Scientist: How does a binder grip a surface where tryptophan and proline lie among charged side chains? The rings call for nonpolar cover, while the charges need partners or water. That is the problem at this site on a bacterial abasic site processing protein.

The target sequence is: MCGRITLTDPTRALAHLLGAPPAAVPPRRYNVAPGEAIAAVRAAPGGGRELVWLRWGLIPPWAKEARIGHRMINARAETVAERPAFRASFRHRRCLIPVDGFYEWGPGPGGRRQPYWITLADGTPFALAGLWERWRPPEGGEAVESCTILTCPANDLVAPIHPRMPVILPEPDHAAWLDPALTDPGRLRPLLRPYPARAMRARPASTRVNDPRHDAPDCLEP

The starting minibinder, 64 residues long, is: MLTLDNLPPEVREEFDRKYREILARAGSRSELYDMMVELFEEFDSKMDDEDYEKIVEYLKELRR

Computed backbone of the complex, before any changes:
Amino acid sequence: MCGRITLTDPTRALAHLLGAPPAAVPPRRYNVAPGEAIAAVRAAPGGGRELVWLRWGLIPPWAKEARIGHRMINARAETVAERPAFRASFRHRRCLIPVDGFYEWGPGPGGRRQPYWITLADGTPFALAGLWERWRPPEGGEAVESCTILTCPANDLVAPIHPRMPVILPEPDHAAWLDPALTDPGRLRPLLRPYPARAMRARPASTRVNDPRHDAPDCLEP
Amino acid sequence: MLTLDNLPPEVREEFDRKYREILARAGSRSELYDMMVELFEEFDSKMDDEDYEKIVEYLKELRR
């Protein structure tokens, strides 16, 4: 399960995805957890891209309650086009989730579980493949927009830590991923591949990250 | 009544059989909803978009 991300330089990450500085810069984040509203970029209705805030944990439109989203923080690329919760979003409501890293827990010294902070080798921000959805509570109230992060089998760097990794989309794939007119799973699925291991790095992070309320730069320090 | 018109005949027969079993066995609206979500999971890969949307609307009504 890929359940912790970082956005430590939101200005840089968002400027890349939006093609311009964002109007309002979100705070630096070192330990973003499921259930939070997270920054995402999607196609804007009038063209171009828009920054939005989506609850991490996708809520299917037929859900009785919002809390089902706690089980929907990831979607497996291998089956996403065929899962009822994700099928429509995969075809019609895709997004990019800006990050500069993510955490995974794996074997550590003395048999303890060790968080690793995993980034691009050059330290630049990148984009995770996401899906989004809009849910209207059956009892009434405001619609909730939510998202899930796609996962794939781990590459050779991540596999010793965890068997799954988030789908990282290189920049040439962003336009197709965000294009609302591209609805064919046969054209979308090939984009959902593990990022090359040699272009990434992993380093031990602080066990402080285990507490999702601890959100400070010291999360990144071993 | 839920009818998925675009399923292949053998798949539709299996779906309809399971749906009738669910209707006979469910003791509440909440139980019916839960069992239909499971049926939806089982058959989603065999549906076209039209039939998929029929189940989505069915569940939206049922959850009320």
């Amino acid at each position: 399960m890929c359940g912790r991300i970082t956005l430590t330089d939101p200005t840089r990450a968002l400027a890349h995805l939006l093609g311009a500085p964002p109007a309002a810069v979100p705070p630096r984040r070192y330990n973003v957890a499921p259930g939070e509203a997270i920054a995402a970029v999607r196609a804007a209705p009038g063209g171009g891209r828009e920054l939005v805030w989506l609850r991490w944990g996708l809520i299917p439109p037929w859900a009785k309650e919002a809390r089902i989203g706690h089980r929907m923080i990831n979607a497996r690329a291998e089956t996403v086009a065929e899962r009822p919760a994700f099928r429509a979003s995969f075809r019609h409501r895709r997004c990019l989730i800006p990050v500069d890293g993510f955490y995974e827990w794996g074997p550590g010294p003395g048999g303890r579980r060790q968080p690793y902070w995993i980034t691009l080798a050059d330290g630049t921000p990148f984009a995770l493949a996401g899906l989004w959805e809009r849910w209207r509570p059956p009892e009434g109230g405001e619609a909730v927009e939510s998202c899930t992060i796609l996962t794939c089998p781990a590459n050779d760097l991540v596999a010793p830590i965890h068997p799954r990794m988030p789908v990282i989309l290189p920049e040439p794939d962003h336009a197709a991923w965000l294009d609302p007119a591209l609805t064919d799973p046969g054209r979308l699925r090939p984009l959902l591949r593990p990022y090359p291991a040699r272009a990434m790095r992993a380093r031990p992070a602080s066990t402080r990250v285990n507490d999702p309320r601890h959100d400070a730069p010291d999360c990144l320090e071993p | 009544m839920l009818t998925l018109d675009n399923l292949p005949p053998e798949v539709r027969e299996e779906f309809d059989r399971k749906y009738r079993e669910i209707l006979a066995r469910a003791g509440s609206r909440s139980e019916l909803y839960d069992m239909m979500v499971e049926l939806f999971e089982e058959f989603d890969s065999k549906m076209d978009d039209e039939d998929y949307e029929k189940i989505v609307e069915y569940l939206k009504e049922l959850r009320r």

Colleague: The binder's second and third helices meet the target's Trp62 and Pro84, while its acidic side chains pair with the target's Lys64, Arg83 and Arg87. Every structure and binding effect we discuss is computed, not measured.

Scientist: Take that sequence as the working design. What does Y52T, in the third helix, do?

Colleague: Predicted affinity falls sharply. The binder's Tyr52 lies against the target's Pro84, Arg87 and Ala88 and hydrogen-bonds to the Pro84 backbone. With threonine, no reliable binding arrangement emerges. It keeps a hydroxyl, but is probably too short to reach that backbone or replace the ring's surface.

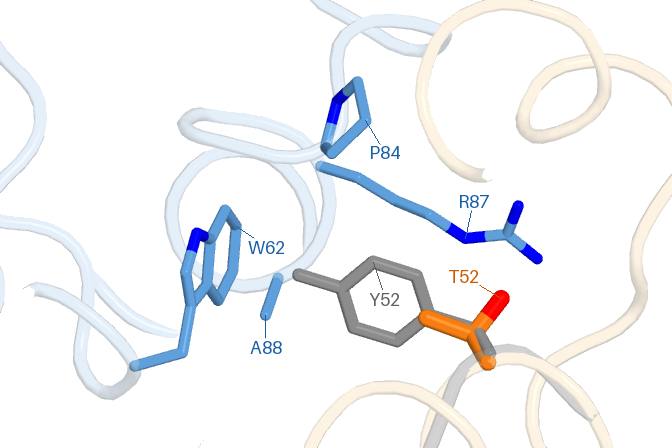
Y52T laid onto the earlier design's pose, with the old side chain gray, the new one orange, and target residues Trp62, Pro84, Arg87 and Ala88 blue. Throughout, dashed lines are the polar contacts of just the one model drawn; the text goes by what most predictions agree on, which may be fewer bonds.

Scientist: And Y33W, in the second helix?

Colleague: The calculation strongly disfavors it. The binder's Tyr33 hydrogen-bonds to the backbone of the target's Trp62 and rests against Lys64, whereas the mutant cannot be placed with confidence. Tryptophan is bulkier and holds its hydrogen-bond donor elsewhere, so it may not fit this spot.

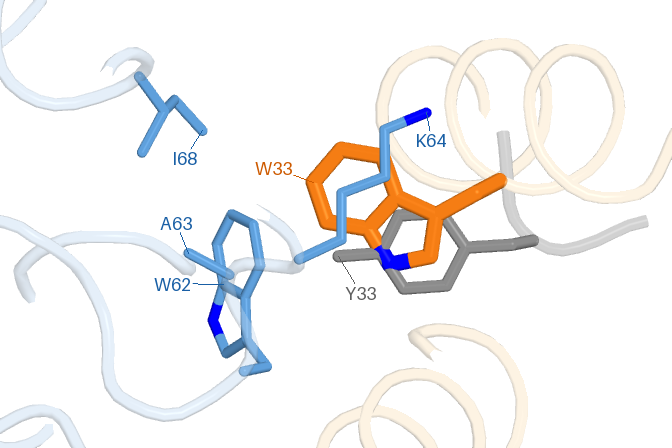
Y33W beside target residues Trp62, Ala63, Lys64 and Ile68.

Scientist: What about S45D, near the end of that helix?

Colleague: Predicted affinity drops steeply. The binder's Ser45 touches the target's Glu82, and the aspartate version has no dependable pose. Repulsion between neighboring carboxylates could contribute.

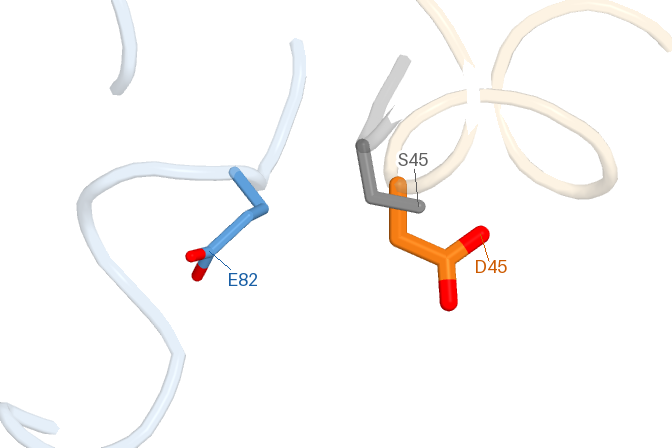
S45D with the target's Glu82.

Scientist: How does F40M fare, also in the second helix?

Colleague: It is disfavored by the calculation. Like the binder's Phe40, methionine contacts the target's Trp62 and Pro84. Elsewhere, binder Lys60 loses Trp62, while binder Asp44 and Arg63 gain packing against the target's Arg87 and Lys64, respectively. A flat, rigid ring probably fits the tryptophan and proline better than a flexible chain does.

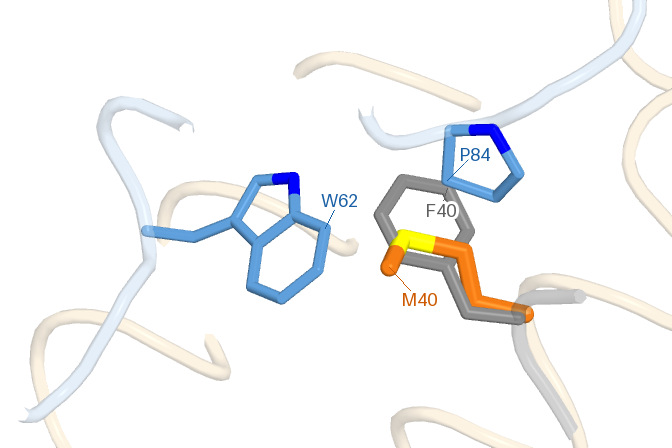
F40M with target residues Trp62 and Pro84.

Scientist: Next door, E41R reverses a charge. What happens?

Colleague: Predicted affinity falls a long way. The binder's Glu41 forms a salt bridge with the target's Arg83 and touches Pro84. The mutant yields no trustworthy complex, plausibly because an attractive pair becomes a repulsive one.

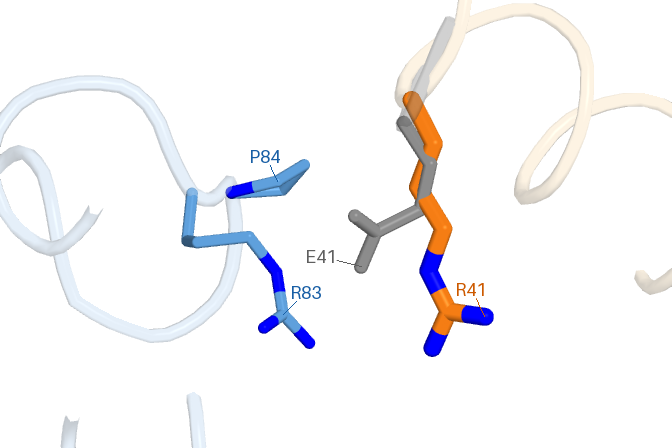
E41R near target residues Arg83 and Pro84.

Scientist: Back at position 45, how about S45T?

Colleague: The calculation disfavors it heavily. Where serine sits against the target's Glu82, threonine leaves the binder's placement uncertain. It adds no charge, so repulsion cannot be the whole story at this position. Limited room or a change in helix shape could account for both swaps.

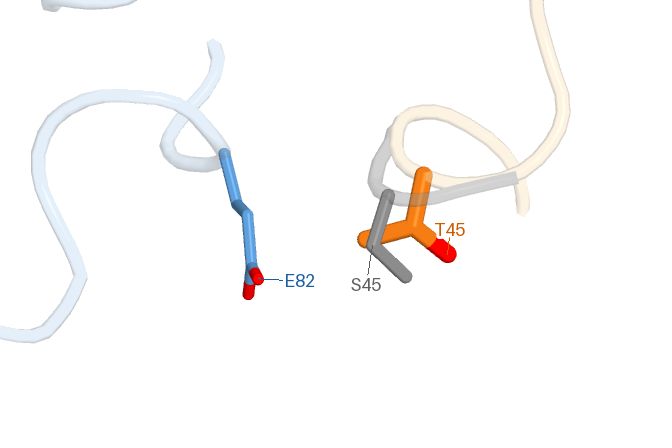
S45T beside the target's Glu82.

Scientist: What comes of V56A, in the third helix?

Colleague: A large fall in predicted affinity. The binder's Val56 presses against the target's Trp62, and with alanine no convincing pose is found. Alanine suits helices, but it probably leaves a gap beside the indole ring.

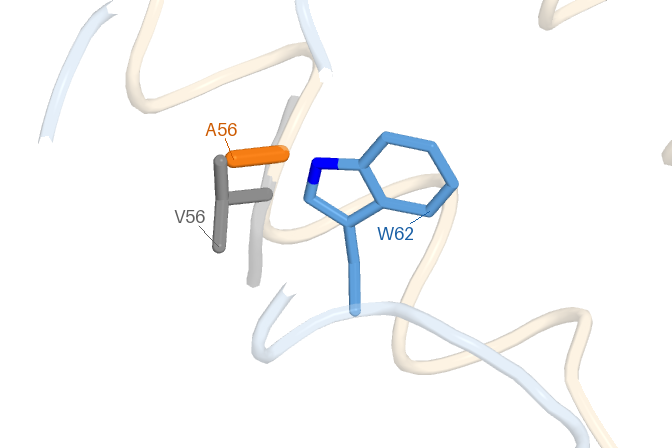
V56A with the target's Trp62.

Scientist: And R63T, near the binder's C terminus?

Colleague: That swap is strongly disfavored by the calculation. The binder's Arg63 hydrogen-bonds to the target backbone at Pro61, Ala63 and Arg136 and leans on Pro138. The threonine mutant has no reliable placement. Arginine's reach and spread of donors can link separate target loops, which a short side chain presumably cannot do.

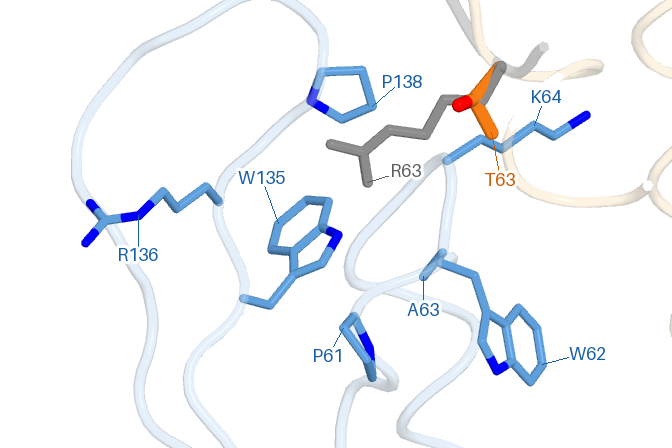
R63T among target residues Pro61, Trp62, Ala63, Lys64, Trp135, Arg136 and Pro138.

Scientist: One helical turn earlier, what does K60Y do?

Colleague: Predicted affinity falls greatly. The binder's Lys60 lies along the target's Pro61 and Trp62, but with tyrosine the complex becomes uncertain. Lysine's methylene groups offer a slim nonpolar surface, and a broad ring may not fit in their place.

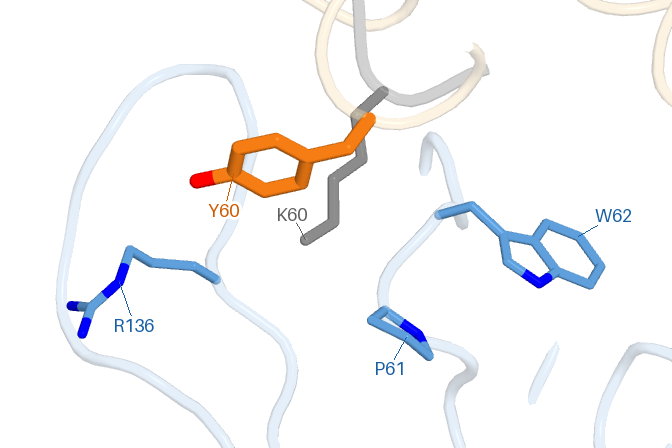
K60Y near target residues Pro61, Trp62 and Arg136.

Scientist: How about M47L, in the loop between the second and third helices?

Colleague: Predicted affinity rises, and this mutant becomes the working design. Methionine and leucine both hydrogen-bond to the target's Arg87 through their backbone, so the contacts do not explain the gain. Leucine might steady the binder's loop, but that is conjecture.

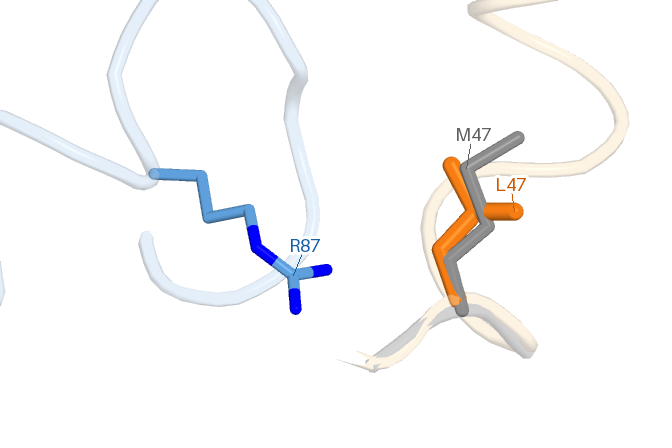
M47L with the target's Arg87.

Scientist: With Leu47 in place, what does S45P do?

Colleague: The calculation disfavors it by a wide margin. Proline still touches the target's Glu82, as serine does, but the binder's neighboring Asp44 loses its contact with that residue. Proline lacks a backbone NH and may distort the end of the helix, which fits a position sensitive to local shape.

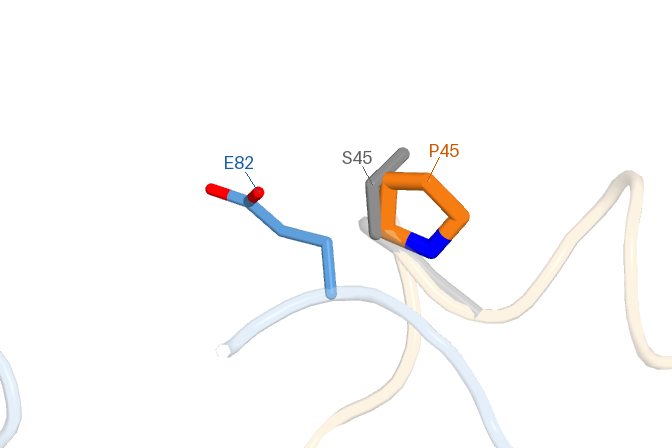
S45P next to the target's Glu82.

Scientist: And K60Y on this Leu47 background?

Colleague: Predicted affinity again falls steeply. Here the binder's Lys60 rests only against the target's Trp62, and tyrosine once more gives no credible pose. The loop swap apparently does nothing to accommodate a ring at this position.

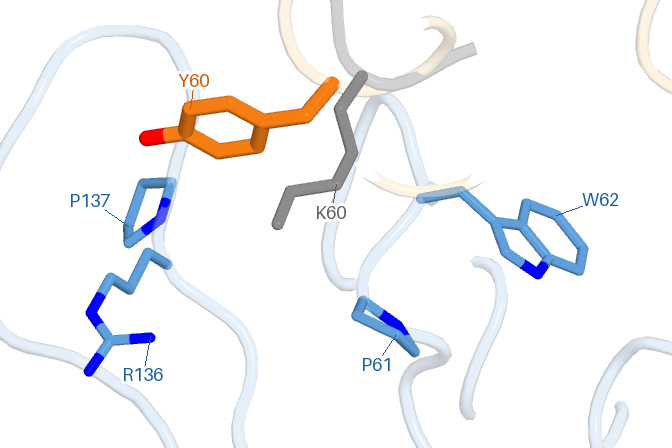
K60Y with target residues Pro61, Trp62, Arg136 and Pro137.

Scientist: What if the swap is K60R, keeping the charge?

Colleague: It too is strongly disfavored by the calculation. Lysine's packing on the target's Trp62 gives way to an arginine that only grazes Pro61 and Trp62. Farther off, binder Asp44 loses the target's Glu82, and binder Tyr52 loses its packing against Pro84. Positive charge alone seems insufficient, and the broader tip may shift the whole binder.

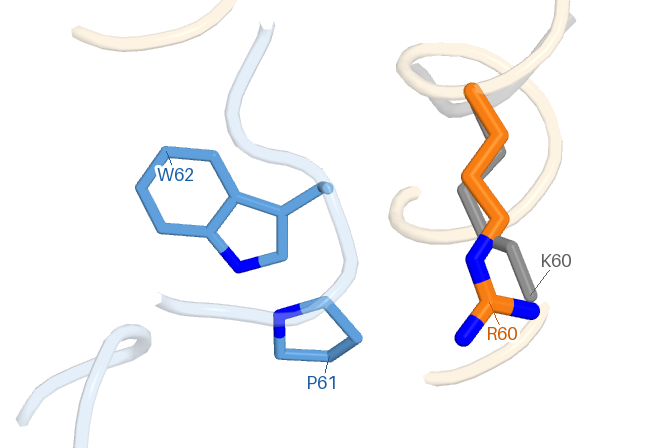
K60R beside target residues Pro61 and Trp62.

Scientist: In the second helix, how does V37E fare?

Colleague: There is a large drop in predicted affinity. The binder's Val37 only brushes the target's Trp62 in the working design. Glutamate gains a hydrogen bond to Trp62, but binder Arg63 loses its bond to the target's Arg136 backbone. The new bond probably cannot repay that loss and the cost of stripping water from a carboxylate.

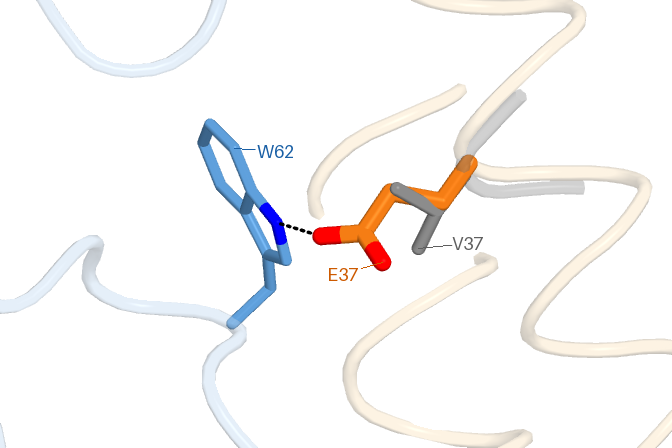
V37E with the target's Trp62.

Scientist: Farther along that helix, what about D44S?

Colleague: The calculation favors it, so Ser44 joins Leu47 in the working design. The binder's Asp44 touches the target's Glu82 and Pro84 and holds Arg87 by a salt bridge and a backbone hydrogen bond. Serine gives up the salt bridge, keeps the Pro84 contact and the backbone bond, and hydrogen-bonds to the Glu82 backbone. That new bond, perhaps with less repulsion from Glu82, appears to outweigh the lost charge pair.

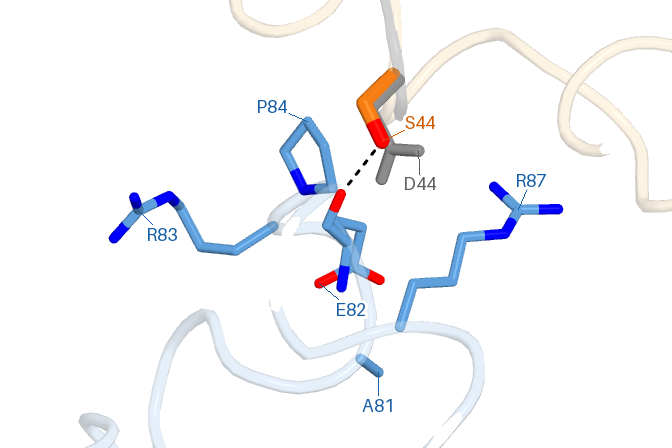
D44S among target residues Ala81, Glu82, Arg83, Pro84 and Arg87.

Scientist: Returning to position 33, what does Y33E do?

Colleague: Predicted affinity falls. Glutamate stays against the target's Lys64 and adds a salt bridge to it, but tyrosine's hydrogen bond to the Trp62 backbone disappears. The binder's Asp34 is already a partner for Lys64, so another acid may add less than the ring and its donor provide.

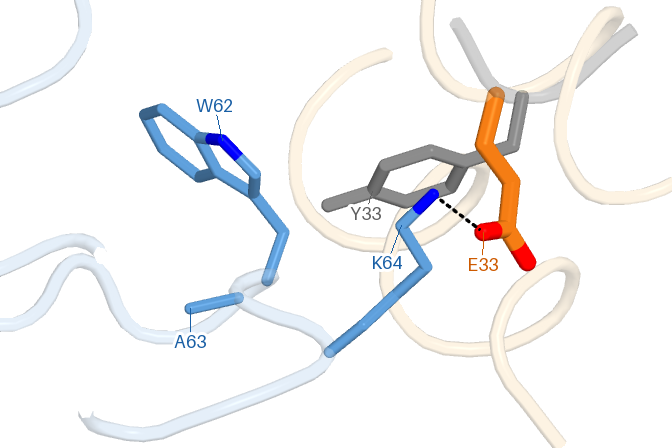
Y33E near target residues Trp62, Ala63 and Lys64.

Scientist: And L59N, in the third helix?

Colleague: The calculation weighs heavily against it. Leucine and asparagine both contact the target's Trp62, so the contacts alone do not show why. A likely reason is that a polar amide gives up water beside the indole and offers less nonpolar surface in return.

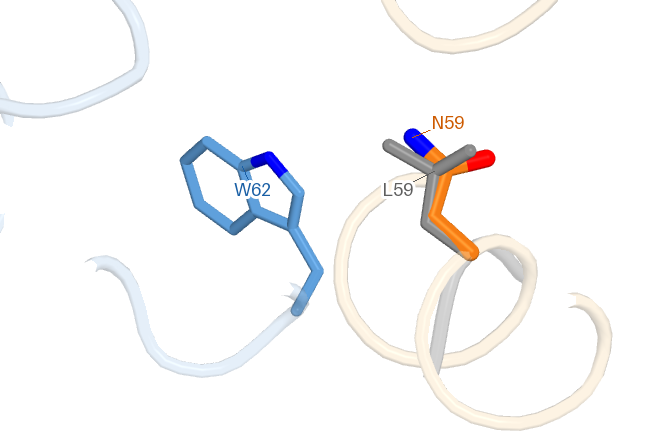
L59N beside the target's Trp62.

Scientist: How does Y33H fare?

Colleague: Predicted affinity rises, and the working design takes on His33. Histidine preserves tyrosine's hydrogen bond to the target's Trp62 backbone and its contact with Lys64, and it also settles against Trp62. Binder Ser30 gains a backbone hydrogen bond to Lys64. A compact ring with a donor may allow a closer fit, whereas tryptophan may be too large and glutamate offers neither ring nor donor.

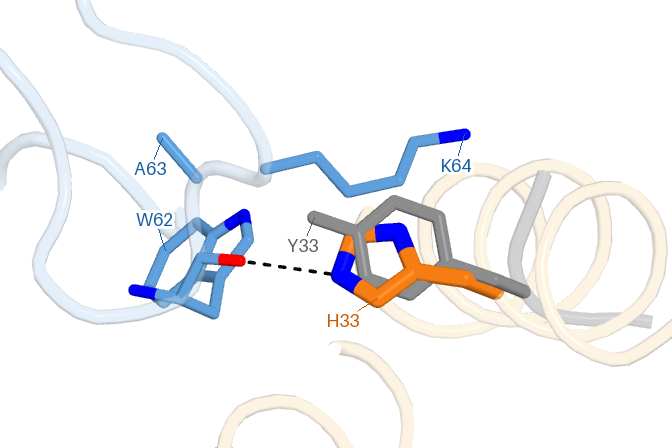
Y33H with target residues Trp62, Ala63 and Lys64.

Scientist: Which design comes out best overall?

Colleague: The one carrying M47L, D44S and Y33H. Its predicted affinity is far above that of the starting design, and its interface is modelled with confidence.

Its sequence is: MLTLDNLPPEVREEFDRKYREILARAGSRSELHDMMVELFEEFSSKLDDEDYEKIVEYLKELRR

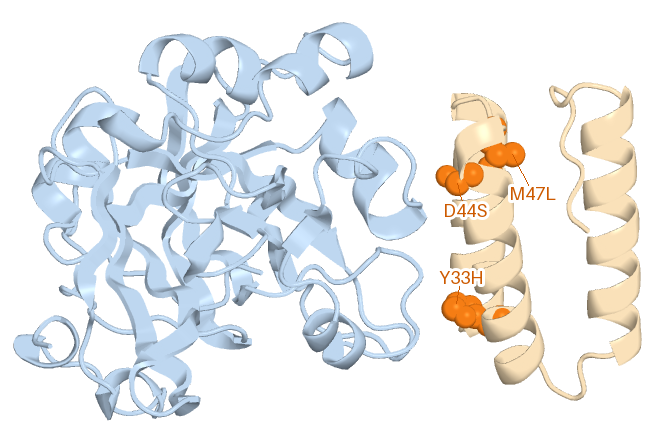
The whole final complex, with the target pale blue, the binder pale orange, and side chains that differ from the start as orange spheres.

Scientist: So what does this target want from a binder?

Colleague: The predictions favor nonpolar cover for the target's Trp62, supplied by the binder's Phe40, Val56, Leu59 and the slender chain of Lys60. Around the target's Pro84, they favor the aromatic rings of Phe40 and Tyr52.

They also favor donors of the right reach for the target's backbone: a compact histidine at binder position 33, a small serine at 44, tyrosine at 52 and a long arginine at 63. Leucine is preferred to methionine at 47, in the loop whose backbone holds the target's Arg87.

Acids complete the modelled interface. Binder Asp34 pairs with the target's Lys64, Glu41 with Arg83, and Asp49 with Arg87 and Arg91, though of these only Glu41 is tested by a swap.

The predictions argue against shrinking binder positions 52, 56 or 63, putting polar groups at 37 or 59, widening 33 or 60, reversing the charge at 41, or replacing Ser45 with aspartate, threonine or proline. Nor is a salt bridge automatically a gain: at both 33 and 44, the calculation prefers a side chain that bonds to the target's backbone over an acid that pairs with a nearby charge.